Review of a minibinder against a DUF3037 domain-containing protein

The binder covered a surface of the target, a DUF3037 domain-containing protein, made up of helices and their neighbouring loops. That surface included an acidic patch beside a methionine, a tryptophan among smaller residues, and a loop carrying arginine, serine and threonine. The binder was an 84-residue minibinder that met it with two helices.

Target sequence: MTTATPSLLGFDYALLRAVPRVDRSERINVGALLYCPGADFLGAAIHVDADRLRALDPDIDIEMVTAALDTIRAVCAGGPEGGPAGSGTRGARFGWLTAPRSTVIQTSPVHGGLTTDPAAELKRLMGRLVH

Starting binder sequence: QFRKLSEKELEKYLRRAEQLYNEYVEGVSFAKSEILKKLAKKGNPSEEDYKKALEEIVEAQKAWEEWFLEQMKKLFKKFFLKKQ

Folding the sequences together gives this model.
Amino acid sequence: MTTATPSLLGFDYALLRAVPRVDRSERINVGALLYCPGADFLGAAIHVDADRLRALDPDIDIEMVTAALDTIRAVCAGGPEGGPAGSGTRGARFGWLTAPRSTVIQTSPVHGGLTTDPAAELKRLMGRLVH
Amino acid sequence: QFRKLSEKELEKYLRRAEQLYNEYVEGVSFAKSEILKKLAKKGNPSEEDYKKALEEIVEAQKAWEEWFLEQMKKLFKKFFLKKQ
């Protein structure tokens, strides 16, 4: 019997959505967040298609979208680059990242899953749901 | 010495300021909610527990205010000050 059996770990994820016109509530998937407490993992993956965003709103401020996504990445990493939101535990940071808001980047509802490798799972989610 | 902004530039500045303000307001609201949830989980909180929760709320508000002011200073410099 081998001792190297991968553990199944519960995770939560949400899609990141750009909302170019917050008052119109139109949105495009631009990434995903994944939280796996059993692996001490909180990560984000981001893919921005500027042409799709401009098709939805020709006046979109791509620099503002990019800055918001950079802040999300920094909150996932933790520390001062994420501002006050970057100082909590990974669970608290995931809670903040997925809280309802009316800013240019918002999240989908949180969904659950099981994985043996949360980093690989985040990459798979990006391929299936964002790219 | 301040740059004069076009109408388009002023509109962009105001939209970015609104984004930062909403992040600040929602950040404070989230922080307060989490502190009060933690306090509520204690069942029978002591006077010290209440005092600690209030101190945490004040510190969270202060942290978000400092962040917001810093972001607004950076935004102002980007739009109204000449580059060197």

All structures and binding outcomes described here were computed, and none was measured.

In the starting design, the binder's first helix made most of the contacts. Its Arg16 formed salt bridges with target Asp61 and Glu63, its Gln19 and Glu26 lay along the target loop from Arg101 to Val104, and its Phe30 rested on target Gly95, Trp96 and Ala99. From the second helix, Ala63, Trp64 and Trp67 gathered around target Pro84. Each mutant was made from the best design so far, called the baseline, and compared with it.

Asn22→Lys/Glu34→Tyr amounted to a predicted upgrade to binding. On the first helix, Asn22 had only grazed target Ser102 and Thr103, whereas the longer lysine settled against Thr103. Position 34, further along that helix, had no stable contact with the target before or after. Better reach at position 22 may have helped, but the edits were not tested separately. Both were carried forward.

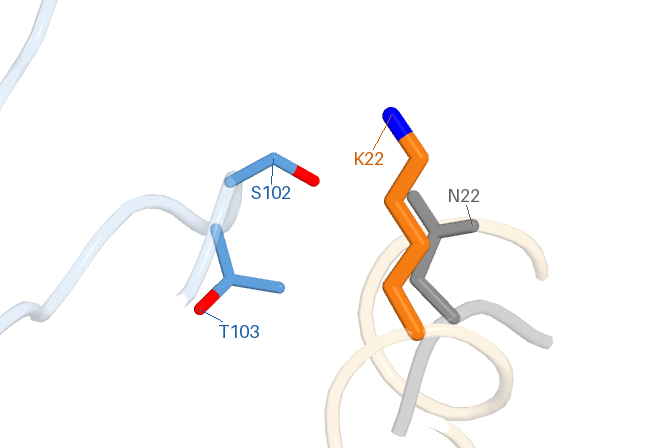
Binder edit Asn22→Lys beside target Ser102 and Thr103, with the old side chain in gray, the new one in orange and target residues in blue. Dashes in these pictures mark polar contacts in a single prediction; the text follows the consensus of the predictions, so the two can differ.

The Glu23→Tyr/Gly27→Tyr mutant was predicted to bind far worse and was dropped. Binder Glu23 had lain against target Thr103 and made a backbone hydrogen bond to Arg101. Tyrosine stayed on Thr103 and hydrogen-bonded to it, but lost the link to Arg101. A turn along the first helix, Tyr27 pressed on target Trp96 and Arg101, which glycine had scarcely reached, while binder Gln19 lost its packing against target Val104. Two large rings may have crowded the helix away from its earlier fit.

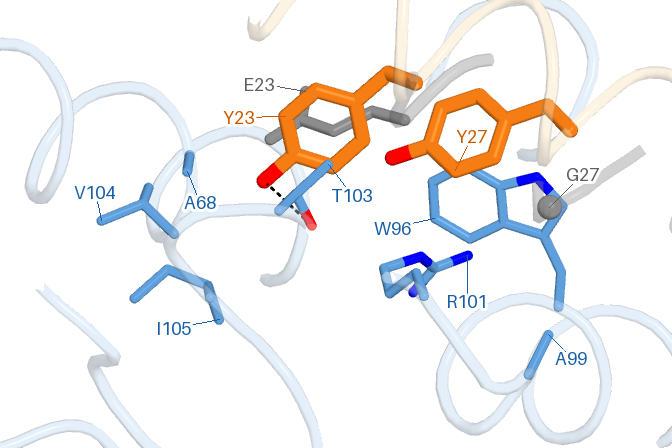
Binder edits Glu23→Tyr/Gly27→Tyr among target residues including Trp96, Arg101, Thr103 and Val104.

Bearing Lys22→Gly/Glu23→Gln/Ala63→Leu/Glu70→Lys, the binder was expected to bind far less strongly, and the baseline stood. Previously, binder Lys22 and Glu23 had both touched target Thr103, and on the second helix Glu70 had leaned on target Pro84, with Ala63 brushing Pro84 and Ser87. The mutant could not be placed reliably on the target, so there were no new contacts to read. Glycine removes a side chain and tends to loosen a helix, but any of the four edits could have contributed.

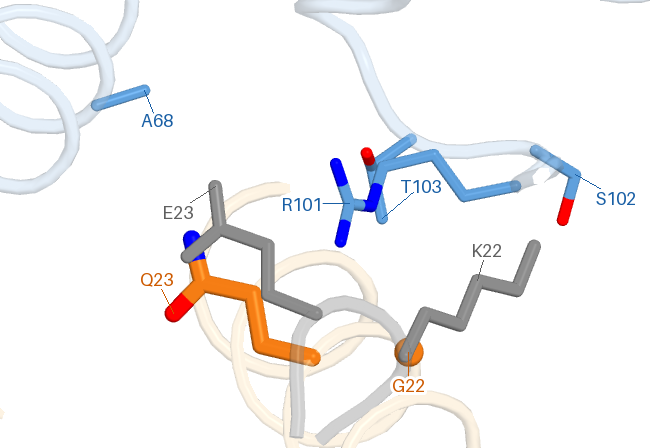
Binder edits Lys22→Gly/Glu23→Gln with target Ala68, Arg101, Ser102 and Thr103.

For Glu26→Phe/Gly27→Ser, the computed effect on binding was favorable. Binder Glu26 had touched target Arg101 and hydrogen-bonded to Ser102. Phenylalanine gave up that bonding and spread across target Trp96, Ala99 and Arg101, while Ser27 added a hydrogen bond to Trp96. Nearby, binder Lys22 traded its contact with target Thr103 for a hydrogen bond to the Ser102 backbone, and binder Glu23 gained packing on Trp96 and a salt bridge to Arg101. The patch seemed to suit a nonpolar ring with a small polar neighbour, and both edits entered the baseline.

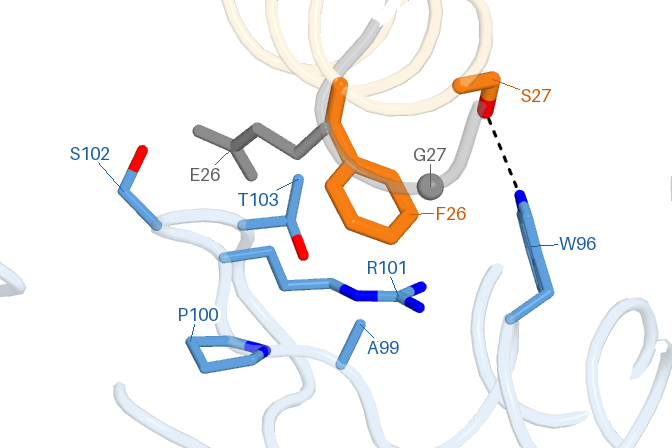
Binder edits Glu26→Phe/Gly27→Ser with target Trp96 and the stretch from Ala99 to Thr103.

Phe30→Gln/Trp64→Tyr came out as a downgrade to predicted binding and was not kept. Binder Phe30 had covered target Gly95, Trp96 and Ala99, of which glutamine retained only Ala99. On the second helix, Tyr64 held target Pro84 and Ala85 and added a hydrogen bond to the Ala85 backbone, but no longer reached Trp96 as tryptophan had. Both edits thus withdrew packing from target Trp96, which probably outweighed the new bond.

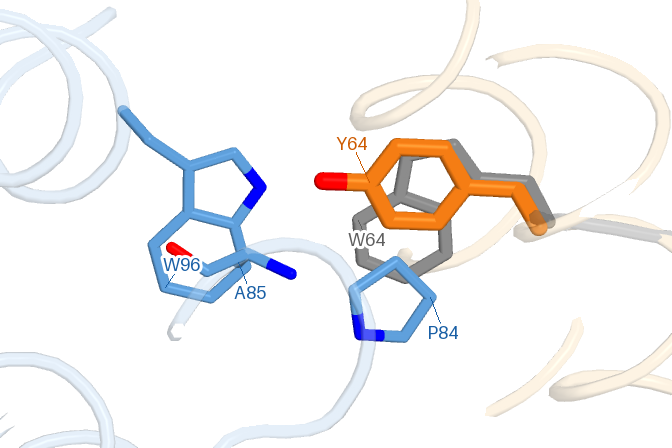
Binder edit Trp64→Tyr beside target Pro84, Ala85 and Trp96.

The Trp64→Phe/Lys78→Arg mutant showed about no gain or loss in modelled binding, leaving the baseline in place. Phe64 stayed on target Pro84 and Ala85 but lost Trp96, and binder Phe30 slipped off target Ala99. Further along the second helix, arginine preserved the salt bridge that Lys78 had made with target Glu63. Unless the edits offset each other, the contact between binder position 64 and target Trp96 was dispensable, which cast suspicion on Gln30 in the preceding mutant.

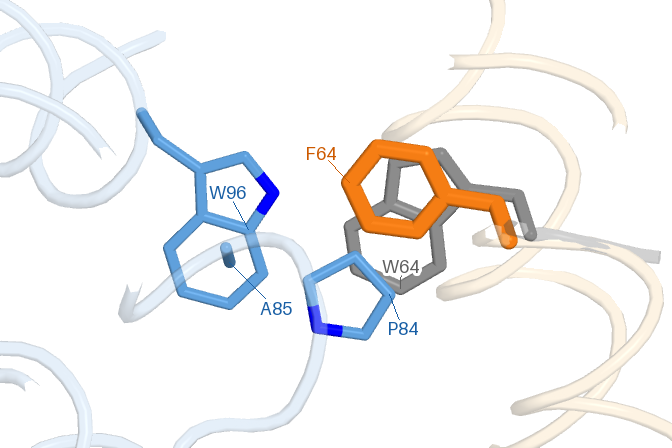
Binder edit Trp64→Phe beside target Pro84, Ala85 and Trp96.

With Lys8→Glu/Phe30→Leu, the binder was predicted to hold the target far less strongly, and both edits were discarded. Early in the first helix, Lys8 had just brushed target Asp59, and glutamate made no lasting contact. Leu30 still met target Trp96 and Ala99 but missed Gly95. These modest changes did not fully explain so large a drop. Branched leucine may have fitted less well than a flat ring, and an added negative charge near the target's acidic patch may also have hurt.

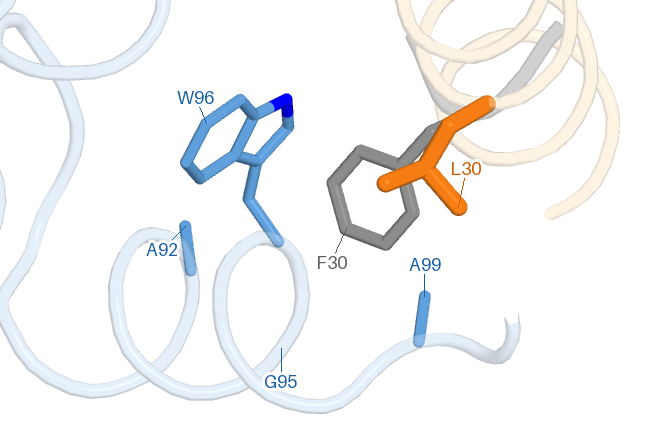
Binder edit Phe30→Leu with target Ala92, Gly95, Trp96 and Ala99.

The effect of Gln19→Tyr/Glu23→Met/Val58→Lys/Leu69→Lys on predicted binding was favorable. Tyr19 lost glutamine's hydrogen bond to the backbone of target Val104, but kept the packing on Met64, Thr103 and Val104 and extended it to Ala68. Met23 gave up the salt bridge to target Arg101 and lay against both Trp96 and Thr103, and binder Lys22 regained its contact with Thr103. Positions 58 and 69 on the second helix had no steady contact in either form. Broader nonpolar packing by the first helix was the likeliest explanation, though no edit was isolated. All four joined the baseline.

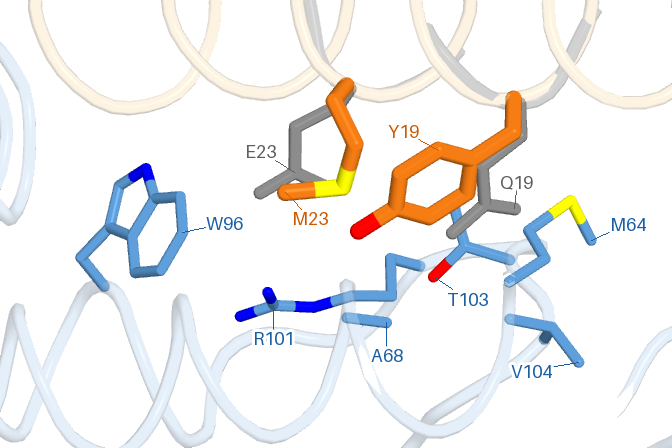
Binder edits Gln19→Tyr/Glu23→Met with target Met64, Ala68, Trp96, Arg101, Thr103 and Val104.

Arg15→Met/Phe30→Gln counted as a computed downgrade to binding and was set aside. Binder position 15 only skimmed target Met64 with either side chain. Gln30 again kept target Ala99 and let go of Gly95 and Trp96. Seeing the same loss with a different partner edit strengthened the inference that the phenylalanine ring mattered, plausibly because it could lie close over a glycine and against a tryptophan.

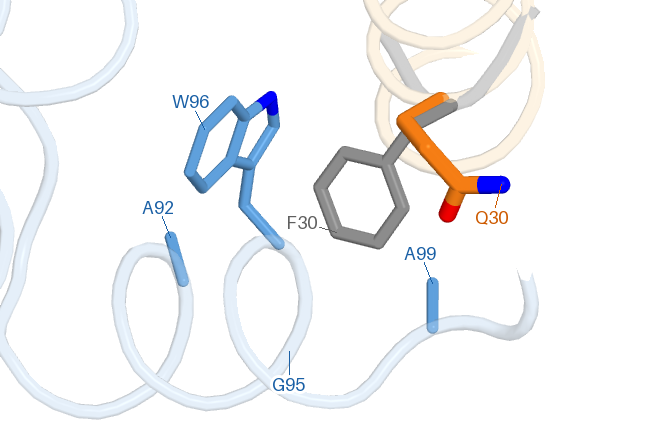
Binder edit Phe30→Gln with target Ala92, Gly95, Trp96 and Ala99.

The Phe2→Leu/Met23→Glu/Tyr34→Asn/Gln61→Glu mutant was modelled as binding far worse and was rejected. Restoring Glu23 recovered the salt bridge to target Arg101 and gave a hydrogen bond to Thr103, at the cost of methionine's packing on Trp96 and Thr103. Binder Tyr34, which by now rested on target Ala92, lost that contact as asparagine. Position 2, in a binder loop, and position 61, on the second helix, engaged the target neither before nor after. Polar contacts apparently could not replace the lost packing, although effects on the binder's own fold remained possible.

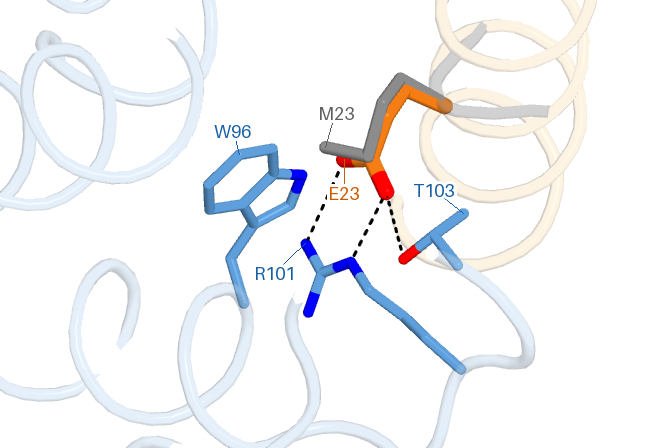
Binder edit Met23→Glu beside target Trp96, Arg101 and Thr103.

Carrying Lys22→Thr/Phe26→Asp, the binder was expected to bind less strongly, so the baseline held. Thr22 still touched target Thr103 but lacked lysine's hydrogen bond to the Ser102 backbone. Asp26 hardly reached target Pro100 and Arg101, where phenylalanine had covered Trp96, Ala99 and Arg101. Binder Met23 also shifted from target Thr103 to Arg101, and binder Phe30 lost target Ala99. The short, charged aspartate probably left this patch underfilled and unsettled its neighbours.

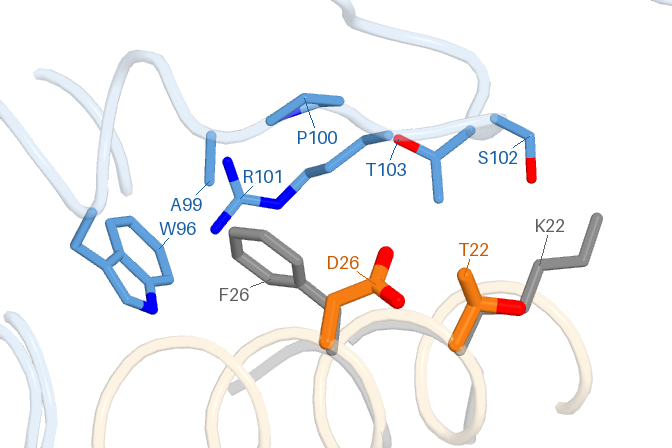
Binder edits Lys22→Thr/Phe26→Asp with target Trp96 and the stretch from Ala99 to Thr103.

For Phe26→His/Ala63→Glu, the predicted effect on binding was unfavorable, and neither edit was retained. His26 kept phenylalanine's contacts with target Trp96, Ala99 and Arg101 and added hydrogen bonds to Arg101 and the Trp96 backbone. Binder Glu63 sat on target Pro84 as alanine had. The contacts alone did not account for the decline. One possibility was that stripping water from these more polar side chains cost more than the new bonds repaid.

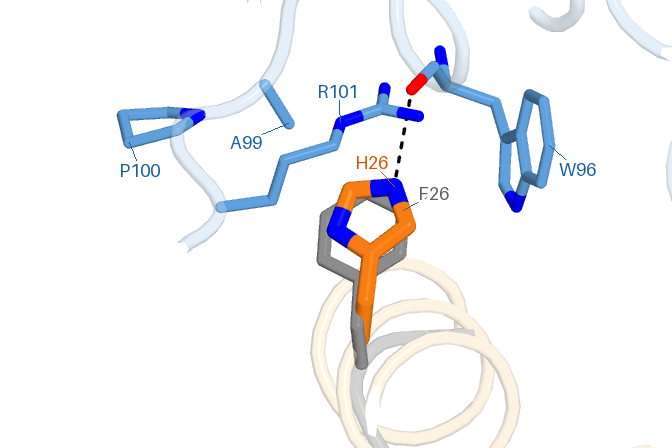
Binder edit Phe26→His with target Trp96, Ala99, Pro100 and Arg101.

Tyr13→Phe/Ser29→Glu was roughly neutral for computed binding and was not adopted. Both positions lay on the binder's first helix, but neither made a steady contact with the target in either version. Removing a hydroxyl and adding a charge presumably mattered little away from the contact face.

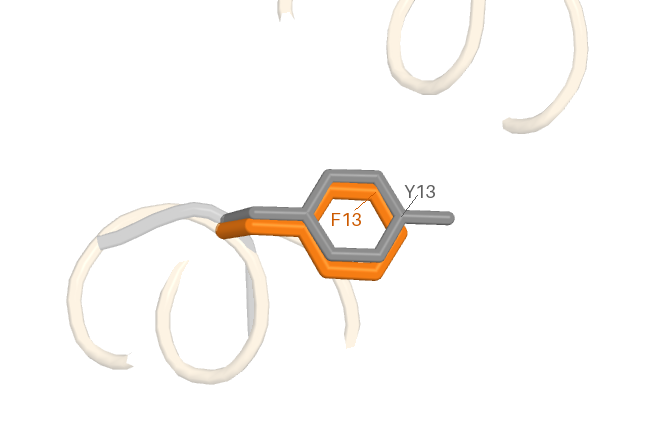
Binder edit Tyr13→Phe, with no target residue close enough to be drawn.

The Arg16→Val/Phe26→Leu/Phe30→Ile/Tyr34→Leu mutant was predicted to bind far worse and went no further. In the baseline, binder Arg16 had paired with target Asp61 and Glu63 and lain against Met64, while the three rings had together covered target Ala92, Gly95, Trp96, Ala99 and Arg101. No dependable bound arrangement emerged for the mutant. Hydrophobic character alone seemed unable to replace the charge and the flat rings, but the loss could not be divided among the edits.

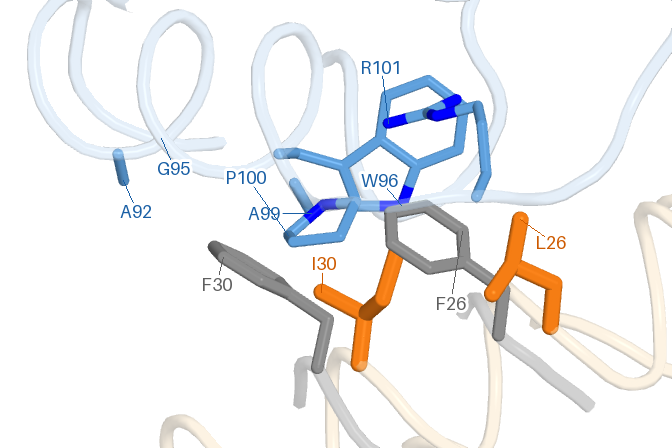
Binder edits Phe26→Leu/Phe30→Ile among target residues including Gly95, Trp96, Ala99 and Arg101.

Bearing Arg16→Ile/Ser27→Asp, the binder was computed to bind far less strongly, and the baseline was unchanged. Its position on the target was again too uncertain to assign contacts. Isoleucine could not reproduce arginine's salt bridges to target Asp61 and Glu63, and aspartate put a charge where serine had hydrogen-bonded to target Trp96. Disturbing two separate parts of the first helix's interface may have made the loss so large.

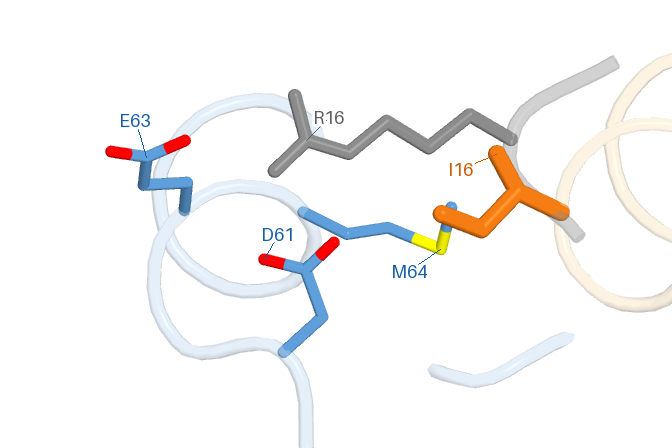
Binder edit Arg16→Ile beside target Asp61, Glu63 and Met64.

The effect of Arg16→Glu/Lys22→Ile on modelled binding was unfavorable, and the pair was left out. Glu16 still touched target Met64 but brought a like charge close to Asp61 and Glu63. Ile22 kept target Thr103 without the hydrogen bond to Ser102, and binder Tyr19 lost target Val104. Meanwhile, binder Lys12 went from packing on target Asp61 to salt bridges with both acids, and binder Arg15 paired with Asp61. That compensation may explain why this mutant fared less badly than the others that removed Arg16, though their accompanying edits also differed.

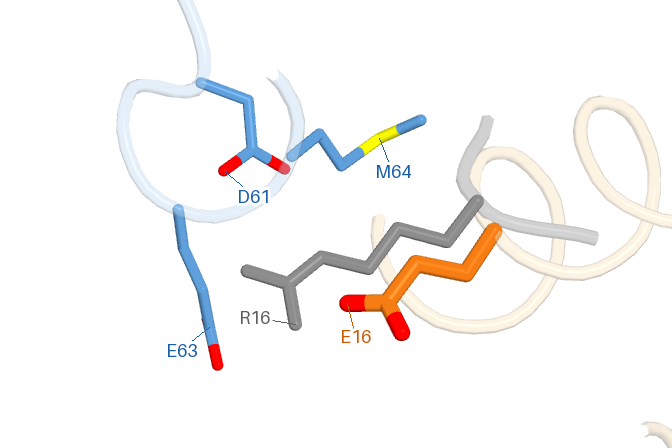
Binder edit Arg16→Glu beside target Asp61, Glu63 and Met64.

The best design overall was the baseline established by Gln19→Tyr/Glu23→Met/Val58→Lys/Leu69→Lys, which also carried Asn22→Lys/Glu34→Tyr and Glu26→Phe/Gly27→Ser. It was predicted to bind far better than the starting design, and its interface was modelled with confidence.

Final binder sequence: QFRKLSEKELEKYLRRAEYLYKMYVFSVSFAKSYILKKLAKKGNPSEEDYKKALEEIKEAQKAWEEWFKEQMKKLFKKFFLKKQ

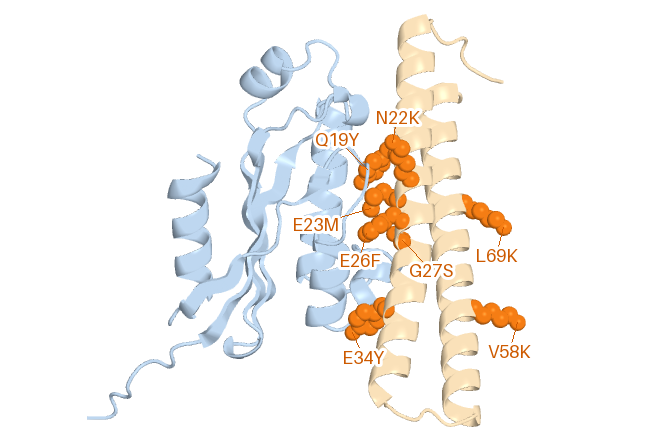
The whole final complex, with the target in pale blue, the binder in pale orange and side chains that differ from the start as orange spheres.

Taken together, the predictions favored a binder that surrounded target Trp96 with nonpolar side chains and met target Asp61 and Glu63 with positive charge. On the binder's first helix, that meant phenylalanine rings at 26 and 30, a flexible methionine at 23, a small hydrogen-bonding serine at 27 and arginine at 16. Binder Tyr19 and Tyr34 extended the packing to target Ala68 and Ala92, and the long Lys22 reached the target's Ser102 backbone. On the second helix, Ala63, Trp64 and Trp67 covered target Pro84 and Lys78 paired with target Glu63, with phenylalanine at 64 and arginine at 78 tolerated together.

The predictions disfavored mutants that removed binder Arg16, put polar or branched aliphatic residues at 26 or 30, placed a bulky or acidic residue at 27, or returned an acid to 23. Because the edits always came in groups, each preference remained an inference. Around target Trp96, extra hydrogen bonds and salt bridges repeatedly failed to improve predicted binding when they came at the expense of nonpolar packing.